Researcher: The target is a DUF771 domain-containing protein from Ligilactobacillus: MEALQVNINHNYLNDVINQIFKTSLEGVTWDINEFRKHCCSNKSAEWVRRYVILPFANEIDFDKGGWCLNPHGGKGKKQMIFAKSACEWMEENKRRIDWKGRV

The starting nanobody, numbered sequentially, is: QVQLQESGGGLVQAGGSLRLSCAASGSVTNIEYSTWYRQAPGKQREWVATMKSSGDTIYASSVEGRFTLSRDNAKNTVYLQMNSLKPEDTAVYYCNLFYDDRDYWGQGTQVTVSS

The predicted pose of the binder on its target:
């Protein structure tokens, strides 16, 4: 009796998984609570503002082509995070973030 | 319209101190955020410290305890006092001010710490 062998290329599987995650985030917007959970290891909202949003506000500002609307906040300004772009930026820039920073 | 003049950089031996200044010209009132960045050769720009309009300060962990932000509102000037300097602090230091929903940048000032 002959048995069929099925070999799965782990690099191909990882590529497929990554494509599925990218597609699932298209059009998704987050508040800071969703962002911290998905991209920041559940660091507190205050930590995320201090060590991600504020330090990088200039480059992540939606009005400058980034992924965060109103990164400085302010009265009457809704802060919104575009999930796909935010996750991509976090992966590309994780070594620039001061993960040891304290609140 | 707003222009920033950075000064105070230079060459210093390890363990030494420098004071960087970032003076804003023009009709500037109530700067919302004052931020220092640095960029060493071949590296991406790195956040160093931020002061909010309230006076609250936040520091990168690599400089906390050694660097101190302060300001003189009458002169529209922000200072970065850098103590206990290390060769790893060698970089071009940039001042950024967030005012009236706009970012303003200085030209950068070189800090070199010899071992």
């Amino acid at each position: 009796m002959e048995a069929l062998q099925v070999n799965i290329n782990h690099n191909y599987l990882n590529d497929v998984i990554n494509q599925i995650f990218k597609t699932s985030l298209e059009g998704v917007t987050w508040d800071i609570n969703e962002f911290r959970k998905h991209c920041c290891s559940n660091k507190s909202a205050e930590w995320v503002r201090r060590y991600v949003i504020l330090p990088f506000a200039n480059e992540i500002d939606f009005d400058k082509g980034g992924w965060c609307l109103n990164p400085h906040g302010g009265k009457g300004k809704k802060q919104m995070i575009f999930a796909k772009s935010a996750c991509e930026w976090m992966e590309e820039n994780k070594r620039r973030i001061d993960w040891k920073g304290r609140v | 319209q707003v222009q920033l003049q950075e000064s105070g950089g230079g060459l210093v031996q390890a363990g030494g101190s420098l004071r960087l200044s970032c003076a804003a010209s023009g009709s500037v009132t109530n700067i919302e955020y004052s931020t220092w960045y640095r960029q060493a050769p071949g590296k991406q720009r790195e956040w160093v410290a931020t002061m909010k309009s309230s006076g609250d300060t936040i520091y990168a962990s690599s400089v906390e305890g050694r660097f101190t932000l302060s300001r003189d509102n009458a002169k529209n000037t922000v200072y970065l006092q850098m103590n206990s300097l290390k060769p790893e602090d060698t970089a071009v230091y940039y001042c950024n001010l967030f005012y009236d929903d706009r970012d303003y940048w200085g030209q950068g000032t070189q800090v070199t710490v010899s071992s």

Modeller: Every structure and outcome here is a computer prediction, with nothing measured in a lab.

Researcher: Round 1 is T50I+D103I. The binder's T50, in CDR2, rests on target L54, while D103, in CDR3, lies against target N58 and salt-bridges to K64. Is this expected to enhance or reduce affinity?

Modeller: Expected to reduce it greatly, with no reliable pose. Isoleucine cannot pair with a lysine's charge, which may matter, though either change could be responsible.

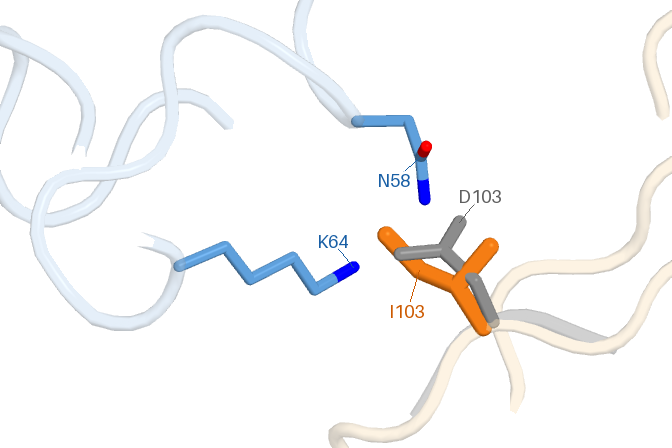
D103I near target N58 and K64, overlaid on the starting pose, with the old side chain gray, the new one orange and target residues blue. In every panel, a dashed line is a polar contact in that particular model; the description keeps to bonds found in a majority of the models.

Researcher: Round 2 is N96K+F98L, both in CDR3. N96 grazes target N58, and F98 packs against target H72. Is that predicted to be neutral for binding?

Modeller: No, it's predicted to be very detrimental, and the binder's placement becomes uncertain. Leucine lacks a flat ring to lay against histidine, and the added lysine may be unwelcome near target K64.

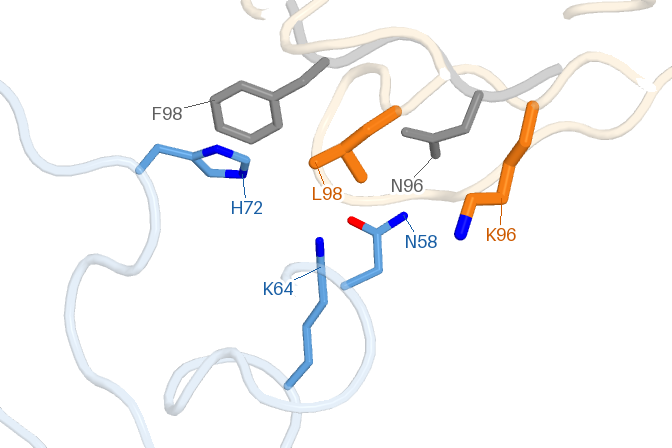
N96K and F98L with target N58, K64 and H72.

Researcher: Round 3 is Y33A+Y59E. Y33, in CDR1, sits against target L54 and H72; Y59, in CDR2, brushes target Y51 and D98. Does predicted binding go up, down or stay flat?

Modeller: Far down, without a dependable pose. Alanine probably leaves a gap where the ring spanned two target residues, and glutamate could repel target D98.

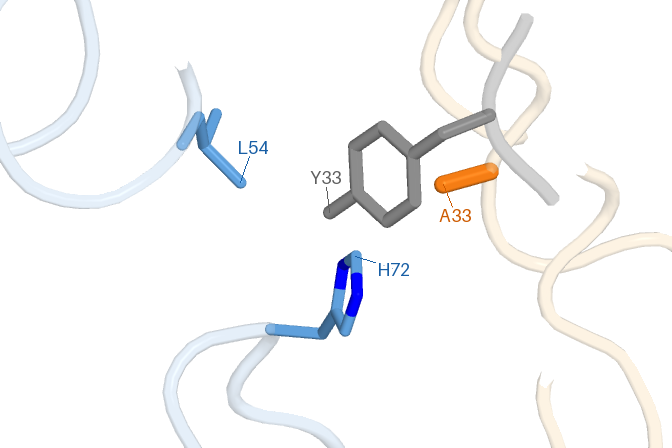
Y33A with target L54 and H72.

Researcher: Round 4 is E32K+S34T. Neither CDR1 residue touches the target consistently. Should we expect stronger or weaker binding?

Modeller: Much weaker, in the prediction, and no clear pose emerges. The contacts don't explain it. Both positions flank Y33, so the charge reversal or added branching might disturb its placement.

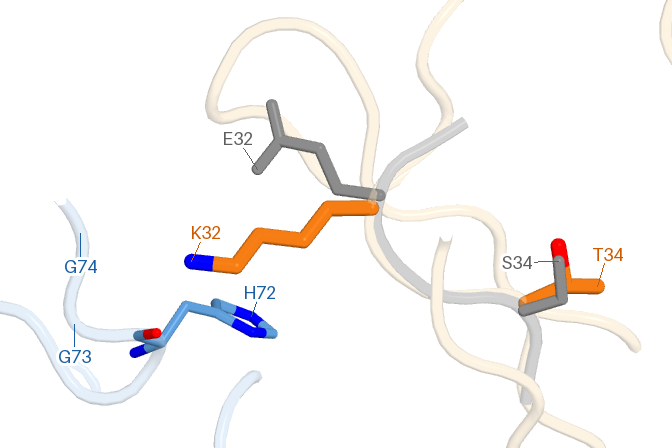
E32K and S34T near target H72, G73 and G74, overlaid on the starting pose.

Researcher: Round 5, Y33A+F98S, replaces the binder's two rings against target H72, the first also touching L54. Is the modelled effect neutral?

Modeller: No, it's strongly detrimental, leaving no credible pose. Two such small side chains probably cannot cover the histidine.

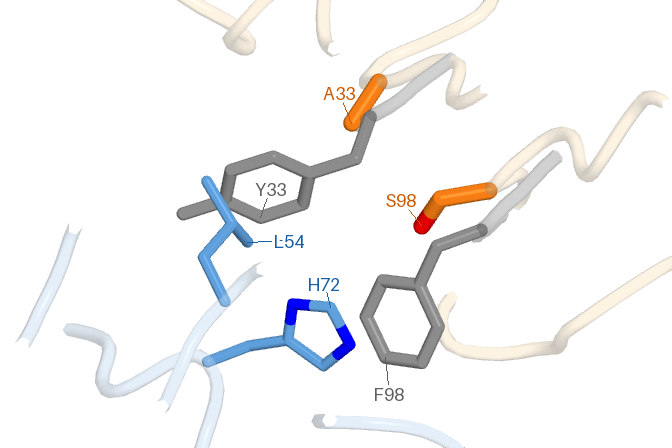
Y33A and F98S with target L54 and H72, overlaid on the starting pose.

Researcher: Round 6 is Y33H+T50R. Both original residues contact target L54, and Y33 also meets H72. Up, down or flat for predicted binding?

Modeller: Sharply down, and the complex is uncertain. Histidine is smaller and more polar than tyrosine, and arginine is long and charged, so both may suit the greasy leucine poorly.

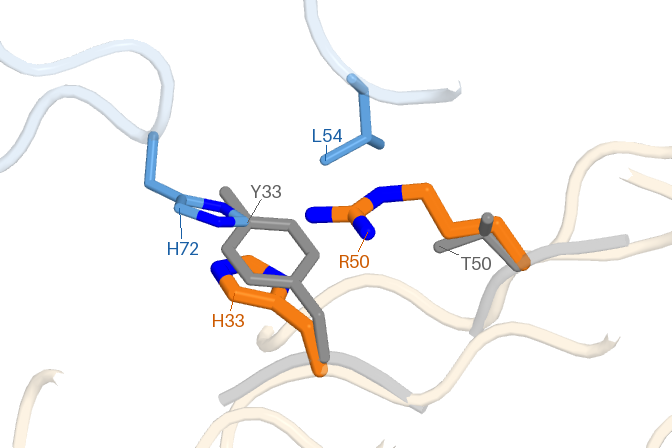
Y33H and T50R with target L54 and H72, overlaid on the starting pose.

Researcher: Round 7 is F98Y+R102E, in CDR3. F98 lies against target H72, and R102 has no lasting contact. Is this expected to raise or lower affinity?

Modeller: Expected to raise it greatly, so this becomes the baseline. Y98 still packs against H72, E102 makes no stable contact, and the binder's T50 loses touch with L54. The contacts don't account for the gain. Tyrosine keeps the ring while adding a hydroxyl, and glutamate may suit a loop facing target K64 and K77, but neither earns the credit alone.

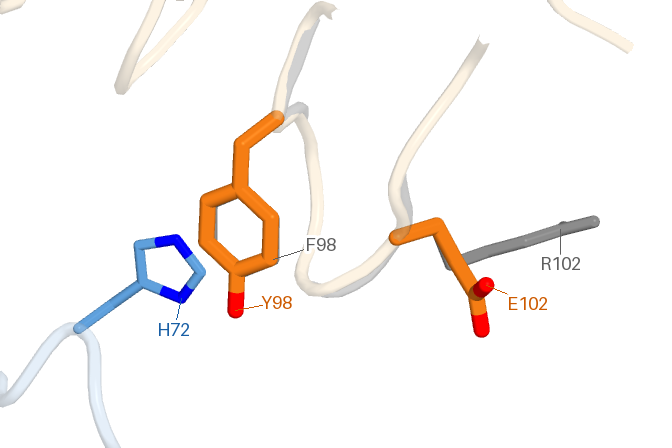
F98Y and R102E with target H72.

Researcher: Round 8 is I58V+D103N. I58, in CDR2, leans on target R50 and Y51, and D103 pairs with target K64. Is it neutral in the prediction?

Modeller: No, it's highly detrimental, with no trustworthy pose. Both changes are conservative, but valine offers less packing surface and asparagine lacks the charge for a salt bridge. Either loss could matter.

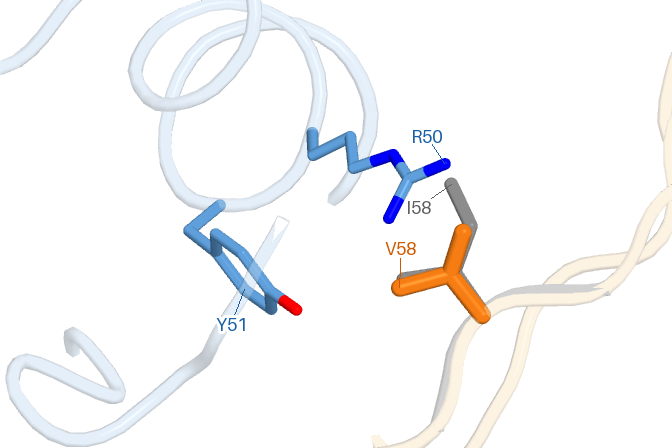
I58V with target R50 and Y51, overlaid on the baseline's pose.

Researcher: Round 9 is Y33H+Y98N. Both tyrosines touch target H72, and Y33 also reaches L54. Is computed binding up, down or flat?

Modeller: Far down against the baseline, and the pose is unresolved. Smaller polar residues probably give the histidine too little surface to rest on.

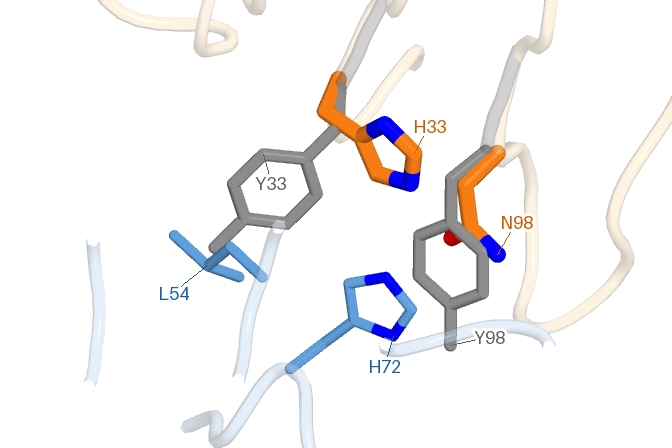
Y33H and Y98N with target L54 and H72, overlaid on the baseline's pose.

Researcher: Round 10 is Y59V+Y98N. Y59 only skims target Y51 and D98, while Y98 packs against H72. Is the expected effect on affinity enhancing or reducing?

Modeller: Expected to be strongly reducing, and the binder shifts. V59 grazes target R50, and N98 grazes K77. The binder's Y33 trades packing on L54 for a hydrogen bond to H72, while its W47 and I58 take up L54. Framework Y37 loses its hydrogen bond to target P55's backbone, and Q44 leaves target R96. Removing the ring at 98 may loosen an anchor, though Y59V could contribute.

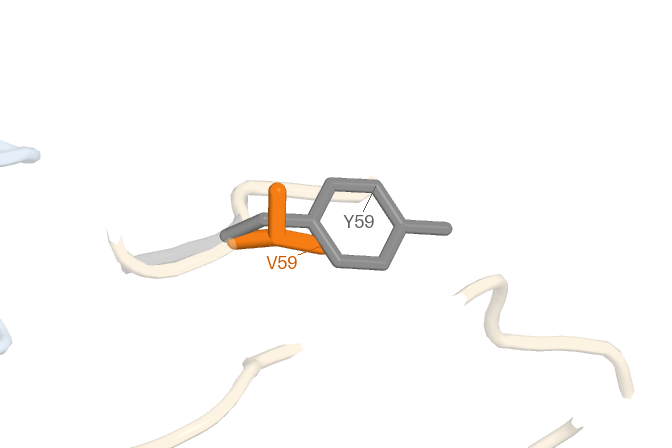
Y59V, with the baseline binder overlaid on the variant's pose.

Researcher: Round 11 is Y33K+Y98H, again replacing the tyrosines at target H72, with Y33 also on L54. Is binding predicted to be unaffected?

Modeller: No, it's predicted to suffer badly, with no convincing pose. Flexible, charged lysine seems a poor substitute for a broad ring, and histidine at 98 doesn't rescue the pair.

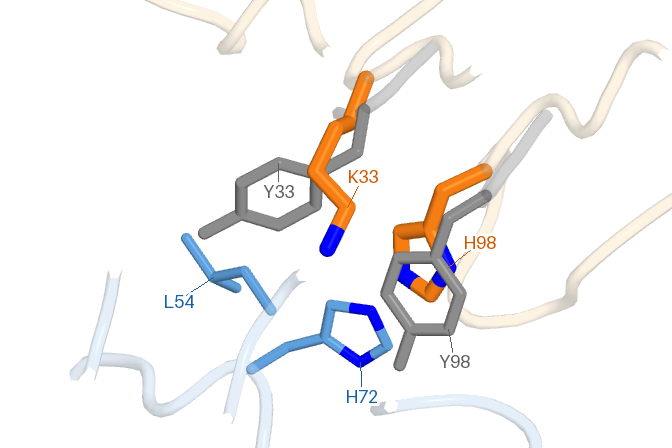
Y33K and Y98H with target L54 and H72, overlaid on the baseline's pose.

Researcher: Round 12 is Y33R+I58Y. Y33 covers target L54 and H72, and I58 contacts R50 and Y51. Up, down or flat in the model?

Modeller: Steeply down, and the binder has no settled position. Arginine puts charge beside a leucine, a plausible cost, so this says little about tyrosine at 58 alone.

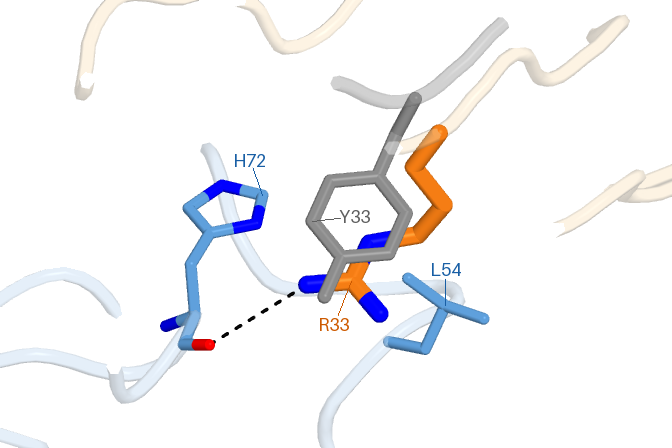
Y33R with target L54 and H72.

Researcher: Round 13 is K52M+Y98F. K52, in CDR2, lightly touches target L54, and Y98 rests on H72. Is affinity expected to improve or decline?

Modeller: Expected to decline greatly. Yet M52 packs against target R50 and L54, and F98 keeps H72, so the contacts don't explain it. Together with round 7, this hints that the hydroxyl at 98 helps, but losing the lysine could also be responsible.

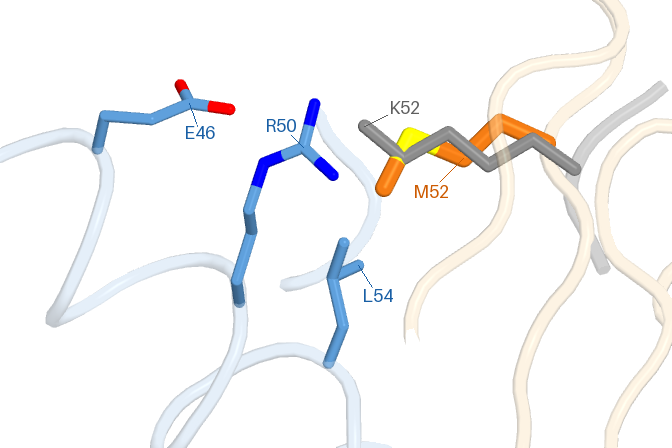
K52M with target E46, R50 and L54.

Researcher: Round 14 is T57P+I58F, in CDR2. T57 has no regular contact, and I58 sits against target R50 and Y51. Is this predicted to be neutral?

Modeller: No, it's predicted to be beneficial, and it becomes the baseline, keeping Y98 and E102. F58 packs against R50 but not Y51, P57 makes no steady contact, and the binder's K52 gains a salt bridge with target E46. The binder's Y37 loses a hydrogen bond to target N58, and its R45 a salt bridge with target E59. A ring can lie well against arginine, and proline may stiffen the backbone, but their contributions can't be separated.

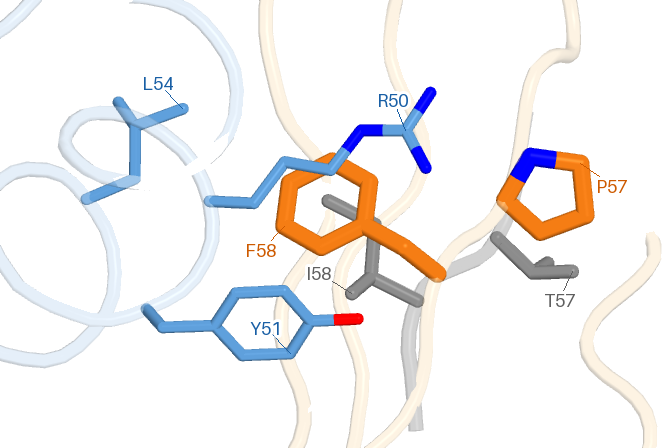
T57P and I58F with target R50, Y51 and L54.

Researcher: Round 15 is Y33F+F58H. Y33 contacts target L54 and H72, and F58 contacts R50. Does modelled binding go up, down or stay flat?

Modeller: Down, with the binder in a different pose. F33 now meets target K78 and M80, while H58 packs against target F62 and D63 and hydrogen-bonds to D63. The original pose may depend on Y33's hydroxyl, the larger nonpolar ring at 58, or both.

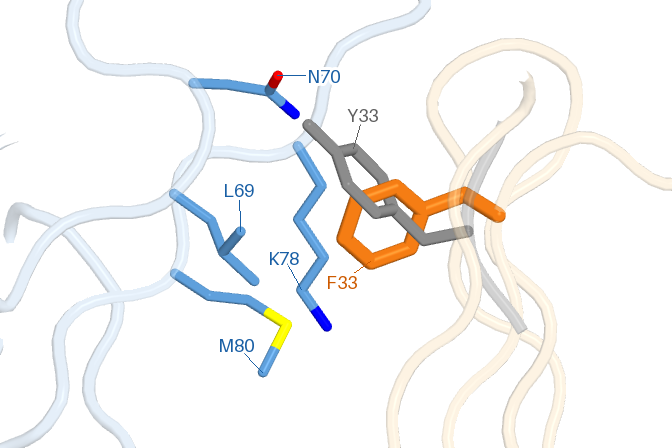
Y33F with target L69, N70, K78 and M80, with the baseline binder overlaid on the variant's pose.

Researcher: Round 16 is N96T+D103S. N96 just reaches target N58, and D103 salt-bridges to K64. Is it expected to strengthen or weaken binding?

Modeller: Expected to weaken it greatly, with no firm pose. Serine is short and uncharged, so losing the K64 pairing is a likely factor, though N96T may add to it.

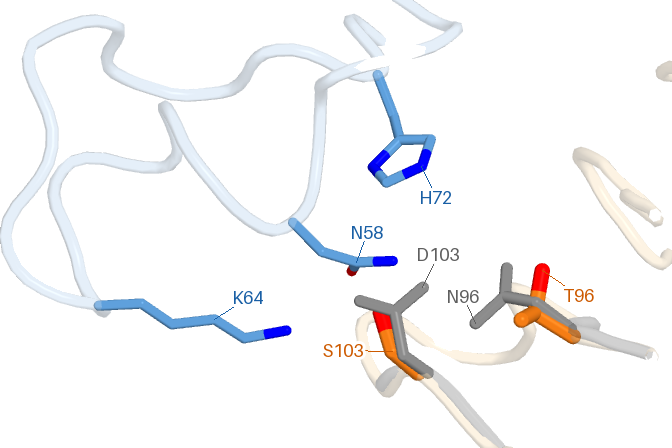
N96T and D103S with target N58, K64 and H72, overlaid on the baseline's pose.

Researcher: Round 17 is Y98Q+D103Y. Y98 lies on target H72, and D103 pairs with K64. Is the computed effect on binding neutral?

Modeller: No, it's severely detrimental, and the placement is unreliable. CDR3 gives up both a ring and a negative charge, and a ring at 103 probably replaces neither.

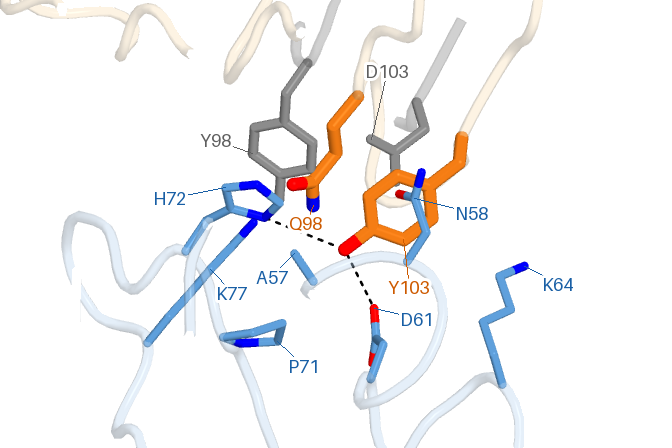
Y98Q and D103Y with target residues including N58, K64, H72 and K77.

Researcher: Round 18 is K52L+F58W. K52 salt-bridges to target E46 but sits near the similarly charged R50, which F58 packs against. Up, down or flat for predicted binding?

Modeller: About flat, so the baseline stays. L52 has no consistent contact, while W58 packs against target R50, Y51 and L54 and hydrogen-bonds to R50's backbone. The broader ring and relief from charge repulsion may offset the lost salt bridge.

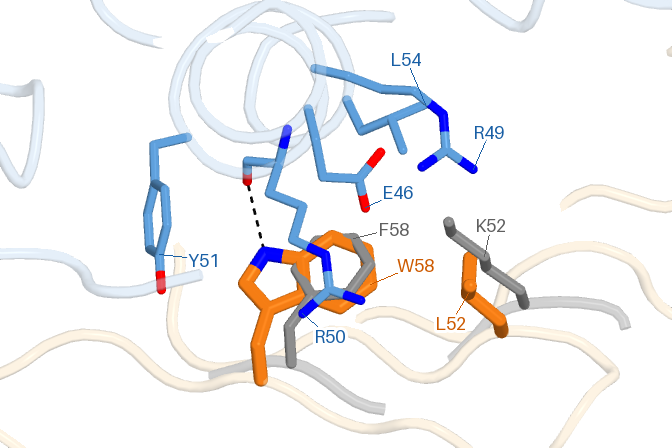
K52L and F58W with target E46, R49, R50, Y51 and L54.

Researcher: Which design comes out best overall?

Modeller: The one carrying T57P+I58F+F98Y+R102E. It has a confidently modelled interface and is predicted to bind far better than the start: QVQLQESGGGLVQAGGSLRLSCAASGSVTNIEYSTWYRQAPGKQREWVATMKSSGDPFYASSVEGRFTLSRDNAKNTVYLQMNSLKPEDTAVYYCNLYYDDEDYWGQGTQVTVSS

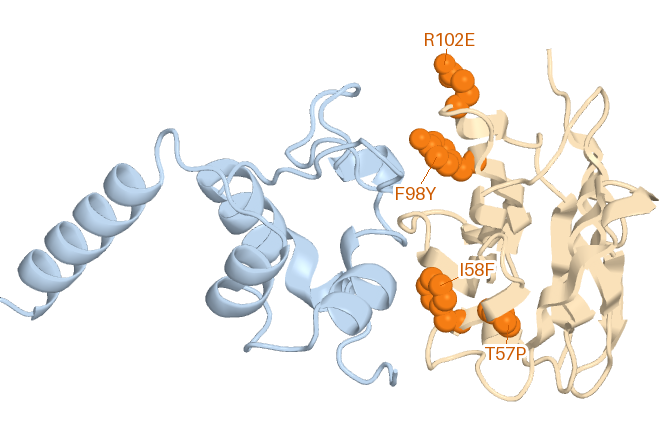
The final complex, with the target pale blue, the binder pale orange and side chains that differ from the start as orange spheres.

Researcher: What does this target want from a binder?

Modeller: The predictions favor tyrosines at binder positions 33 and 98, both against target H72, with Y33 also covering L54. At 58 they favor phenylalanine against target R50, here alongside P57; tryptophan does about as well when paired with L52. They also favor an acidic CDR3, with D101 meeting target K77, D103 meeting K64, and E102 alongside. The binder's K52 pairs with target E46, but appears replaceable.

The framework contributes too, though no round changes it. The binder's Y37 hydrogen-bonds to target P55's backbone and its S61 to target D98, while W47 packs against target Y51 and P55, Q44 against R96, and W105 against N58.

The predictions argue against replacing either tyrosine at 33 or 98, removing the charge at 103, or assuming that positions without contacts, such as 32 and 34, are free to vary. Since every change comes in a pair, these preferences for individual residues remain inferences.